# A helical minibinder against bacterial phosphoglycolate phosphatase

A phenylalanine near the start of a short helix stands out at this site on bacterial phosphoglycolate phosphatase. A glycine-containing loop leads up to it, and a longer helix with both polar and hydrophobic side chains runs alongside. The binder is a 63-residue minibinder with two helices at the interface.

Target sequence: MEPKKPQVVIFDLDGTLLNTLDDLADAANKMLRLHGFTPHPTDAYRTFVGDGLFVLIKRITPAHTSKEMLQSCMGVFQREYEGNWNNKTALYPEIDTMLNRLTELQVNIAILSNKPDNYTKKCVGEFLASHDFYPVFGQREHIERKPSPTGALEIAKKLNAAPRSCLFVGDSSVDMKTGNAAGMVSIGVSWGFRTESELLEAGAQHIIHHPLELVRYVTNP

Starting binder: LEEYKNFKFDSDLTFEESLEKFKELLRAEIGAEDDDFSILTEEQYDEAMDFFMKSFMDFMFGI

All structures and changes in binding described here are computed, not measured. Each mutant is compared with the parent sequence, meaning the best design up to that point.

## The binder's second helix and tail

F61R gives much lower predicted affinity. The binder's F61 rests against target Q78 and E82, whereas the arginine mutant cannot be placed reliably. Arginine could in principle pair with E82, but that prospect does not seem to compensate for losing the ring.

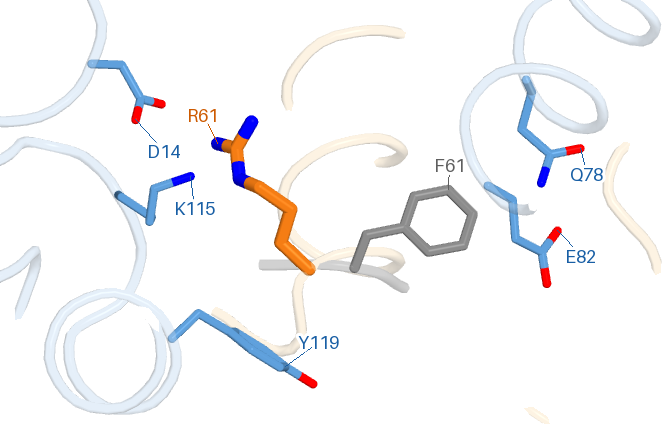
F61R overlaid on the parent's pose near target Q78 and E82, with the old side chain gray, the new one orange and target residues blue. Here and below, any dashes link polar atoms that lie close in one sampled model; the text follows the consensus of the predictions, so the two can differ.

Predicted affinity is also much lower with K23L, D58S and I63A together. In the parent, K23 hydrogen-bonds to target Q71, D58 grazes target P116 and Y119, and I63 lies against target Y81 and W85. The mutant has no dependable pose, and the loss cannot be assigned to any one edit.

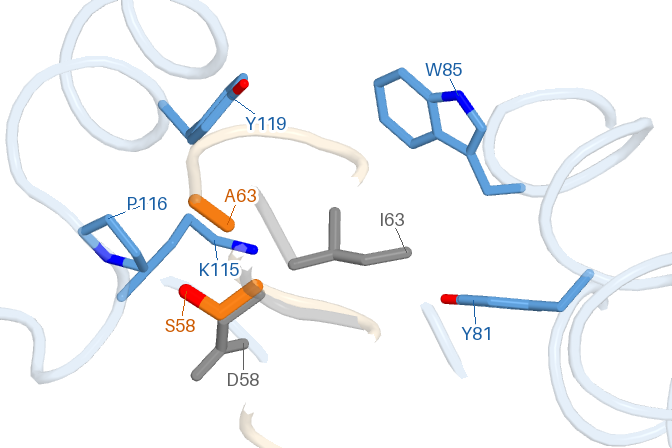
I63A and D58S overlaid on the parent's pose near target Y81, W85, P116 and Y119.

With D46M, predicted affinity is lower. The binder's D46 touches target F54 and forms a salt bridge with target K58. Methionine cannot supply that charge pair, which may explain the drop, although its own placement is uncertain.

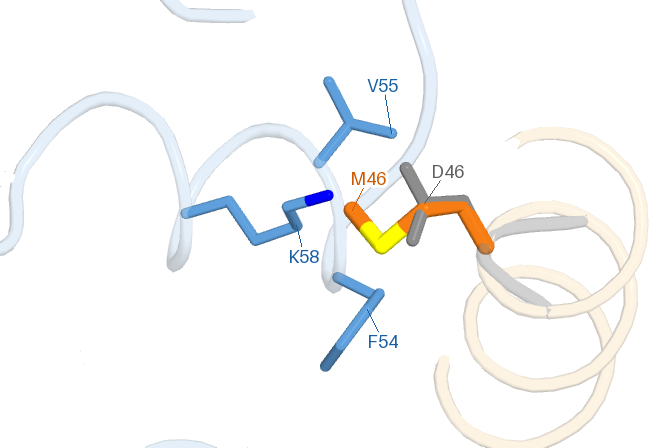
D46M overlaid on the parent's pose beside target F54, V55 and K58.

F61L leaves predicted affinity much lower, and no convincing complex emerges. Leucine is still hydrophobic, so the contact with target Q78 and E82 may need the size or flat face of phenylalanine.

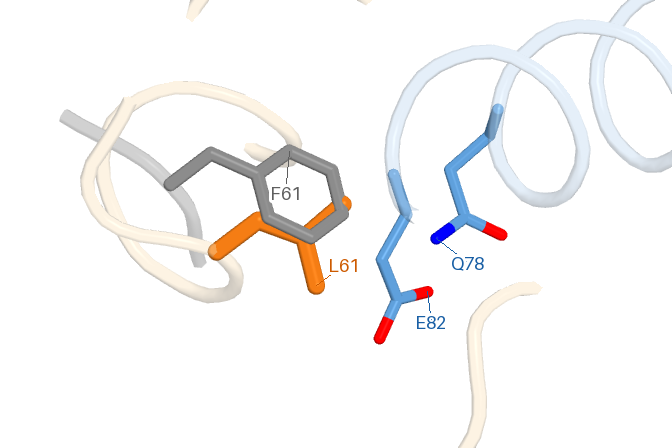
F61L overlaid on the parent's pose beside target Q78 and E82.

## The loop around target G52 and the neighboring helix

D50N brings higher predicted affinity. The binder's aspartate hydrogen-bonds to the backbone of target F54 and V55. Asparagine keeps those bonds and adds the backbone of target D51 and L53, while binder D46 gains contact with V55. An amide both donates and accepts hydrogen bonds, which probably suits this exposed backbone, and it removes a negative charge near target D51. D50N joins the parent sequence.

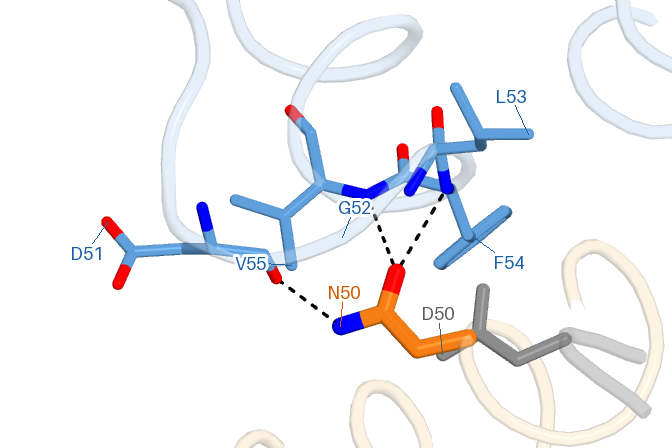
D50N beside the target segment from D51 to V55.

Combining F15Y, F56Q and F61Q makes predicted affinity much lower. The binder's F15 covers target M74, G75 and Q78, and both F56 and F61 also lean on Q78. Every edit makes this aromatic cluster more polar, a plausible cause, but the pose is unreliable and the individual effects are unresolved.

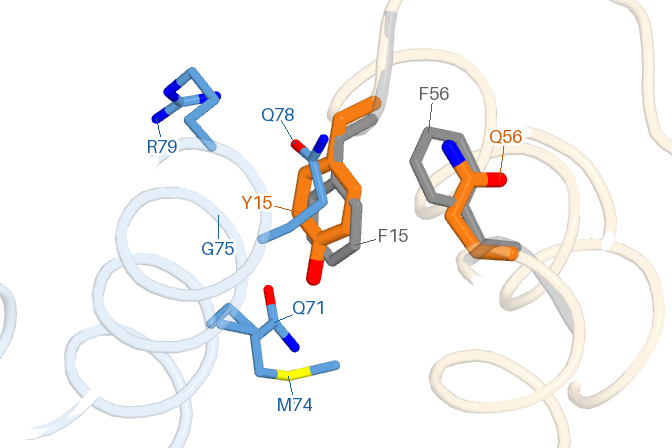
F15Y and F56Q overlaid on the parent's pose near target M74, G75 and Q78.

For F61E, predicted affinity is much lower, with no trustworthy placement of the binder. Glutamate would bring a negative charge close to target E82. Since positive and nonpolar replacements also lose, the missing ring is the simpler explanation.

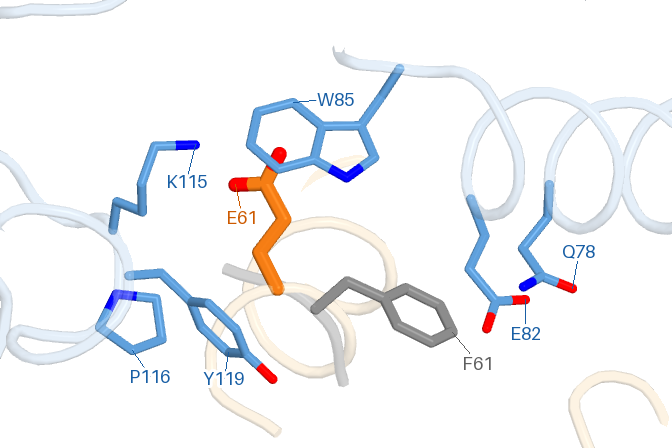
F61E overlaid on the parent's pose near target Q78, E82 and W85.

Predicted affinity is higher with K54E. The binder's lysine has no lasting contact in the parent, while glutamate lies against target L53 and hydrogen-bonds to its backbone. Binder N50 also gains contact with target F54. A carboxylate can accept a bond from a backbone NH, which lysine cannot, and it may be more comfortable near target R145, which lies close to the lysine in the starting design. The edit is carried forward.

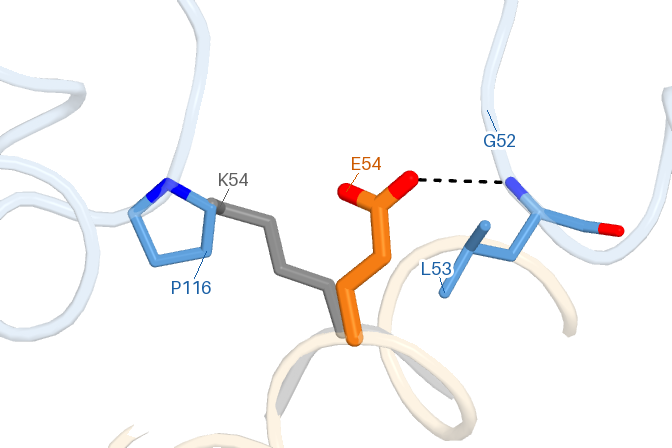
K54E near target G52, L53 and P116, with the old binder overlaid on the new pose.

## The hydrophobic patch around target L53 and F77

M57F alone results in much lower predicted affinity. The binder's methionine touches target Q78, Y81 and E82, but the ring sits against target L53, F54, M74 and F77. Elsewhere, binder Y45 loses target F54, D46 loses target V55 and M53 loses target Q78, although M53 and F61 find new contacts. These shifts suggest that the binder is seated differently, and less favorably, in this sequence.

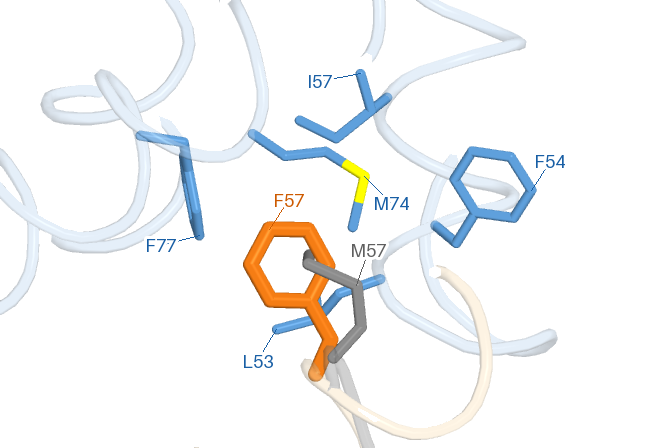
M57F near target L53, F54, M74 and F77, with the old binder overlaid on the new pose.

When Y45W, M57F and I63Q are made together, predicted affinity is higher. Here the binder's F57 reaches target L53 and F77 while retaining Q78 and Y81. W45 keeps the tyrosine's contact with target K67 but not with F54, and Q63 gives up the isoleucine's contacts with target W85 and K122. Binder E54 and D58 both gain target P116, and D58 adds a hydrogen bond to the backbone of target D117.

No single edit can take the credit. The contrast with M57F alone suggests that the ring's fit depends on the residues at binder positions 45 and 63. All three edits enter the parent sequence.

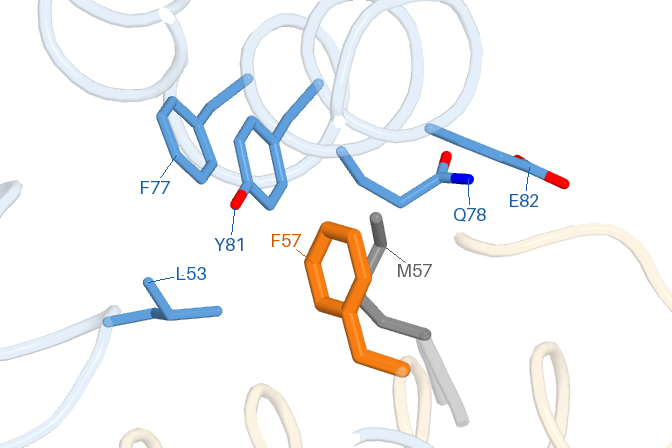
M57F among target L53, F77, Q78, Y81 and E82.

## The backbone around target G52 and N118

The mutant carrying N50L, D58E and F61L has much lower predicted affinity. Binder L50 still touches target G52 and F54 but loses the asparagine's backbone hydrogen bonds. E58 keeps a bond to target N118 while losing the aspartate's bonds to the backbone of D117, N118 and Y119. The binder's F61 by now lies against target W85, N118, Y119 and K122, and leucine retains only Y119 and K122. Any of these losses could contribute.

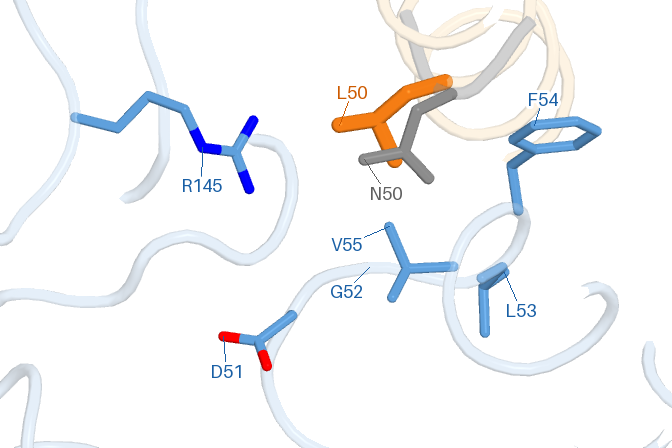
N50L near the target segment from D51 to V55 and target R145.

## The long target helix from Q71 to W85

K23R leaves predicted affinity essentially unchanged. Arginine preserves the lysine's hydrogen bond to target Q71, though it no longer rests against that residue, and binder M49 loses target M74. Either long, basic side chain appears adequate, and the parent keeps K23.

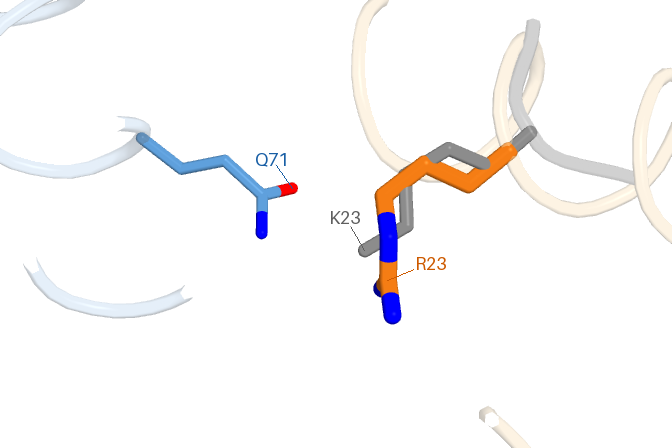
K23R beside target Q71.

Predicted affinity is about the same with E16T, K23L and D58N. Binder T16 loses the salt bridge to target R79, and L23 only brushes target Q71. N58 keeps the backbone hydrogen bonds to target D117 and N118 but drops the one to Y119. Unless the effects offset each other, the polar contacts at positions 16 and 23 seem dispensable. These edits are not retained.

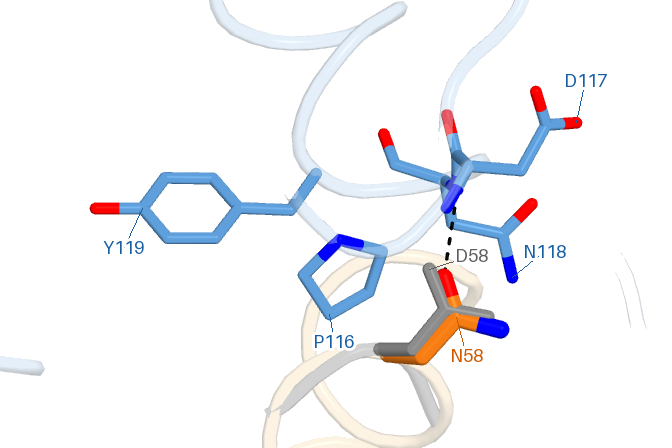
D58N beside target P116, D117, N118 and Y119.

F15K produces much lower predicted affinity and an unresolved pose. The binder's phenylalanine covers target M74, G75 and Q78, where glycine's lack of a side chain leaves room for a ring. Lysine probably fills that space poorly and brings a charge near target R79.

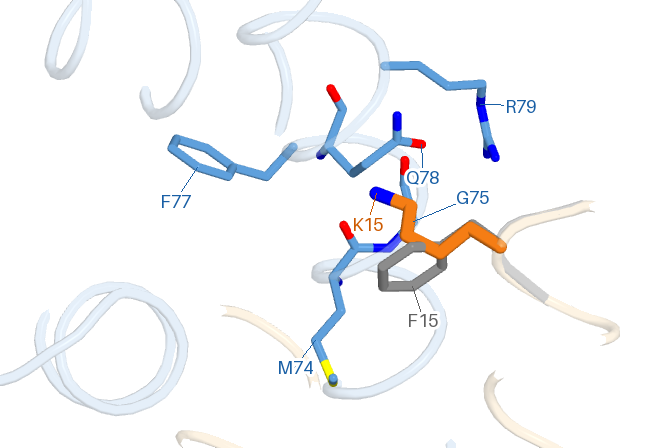
F15K overlaid on the parent's pose near target M74, G75, Q78 and R79.

With F57W, predicted affinity hardly moves. The binder's tryptophan keeps target Y81 but exchanges L53, F77 and Q78 for E82, W85 and Y119. Binder M53 gains target I57, and M60 gains target E82. The new contacts appear to balance those lost, and F57 stays.

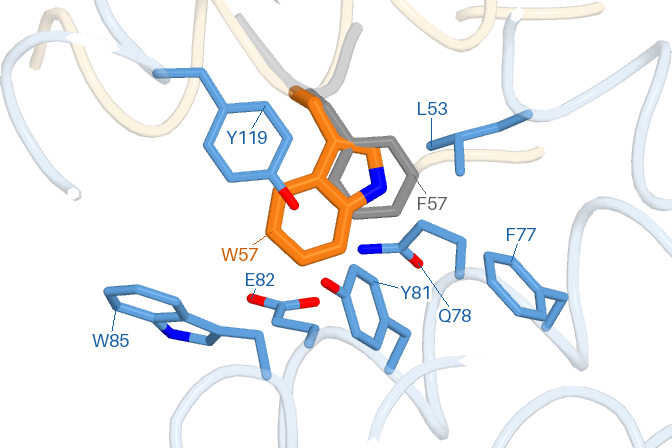
F57W near target L53, F77, Y81, W85 and Y119.

## What the site favors

The best design carries Y45W, D50N, K54E, M57F and I63Q. Its modelled interface is confident, and its predicted affinity is much higher than that of the starting binder.

Final binder: LEEYKNFKFDSDLTFEESLEKFKELLRAEIGAEDDDFSILTEEQWDEAMNFFMESFFDFMFGQ

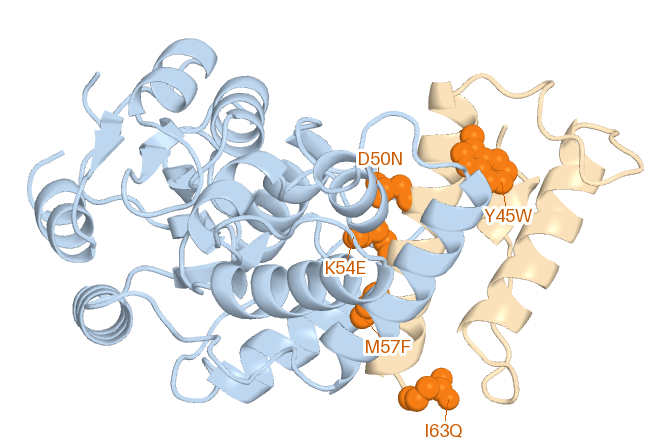
The final complex, with the target pale blue, the binder pale orange and side chains that differ from the start shown as orange spheres.

The predictions favor phenylalanine at binder position 15, over target M74 and G75, and at position 61, against target W85 and Y119. Between them, M53 and an aromatic residue at 57 cover the target's hydrophobic patch. Phenylalanine at 57 is favored only in the company of W45 and Q63, a background that also tolerates tryptophan.

Exposed target backbone calls for polar side chains: asparagine at binder position 50 for D51 to V55, glutamate at 54 for L53, and aspartate or perhaps asparagine at 58 for D117 and N118. Binder D46 is best kept as the partner of target K58, while positions 16 and 23 look more permissive.

The modelled results argue against a charge at 15, a non-aromatic residue at 61, and trading the polar groups at 46 or 50 for hydrophobic ones.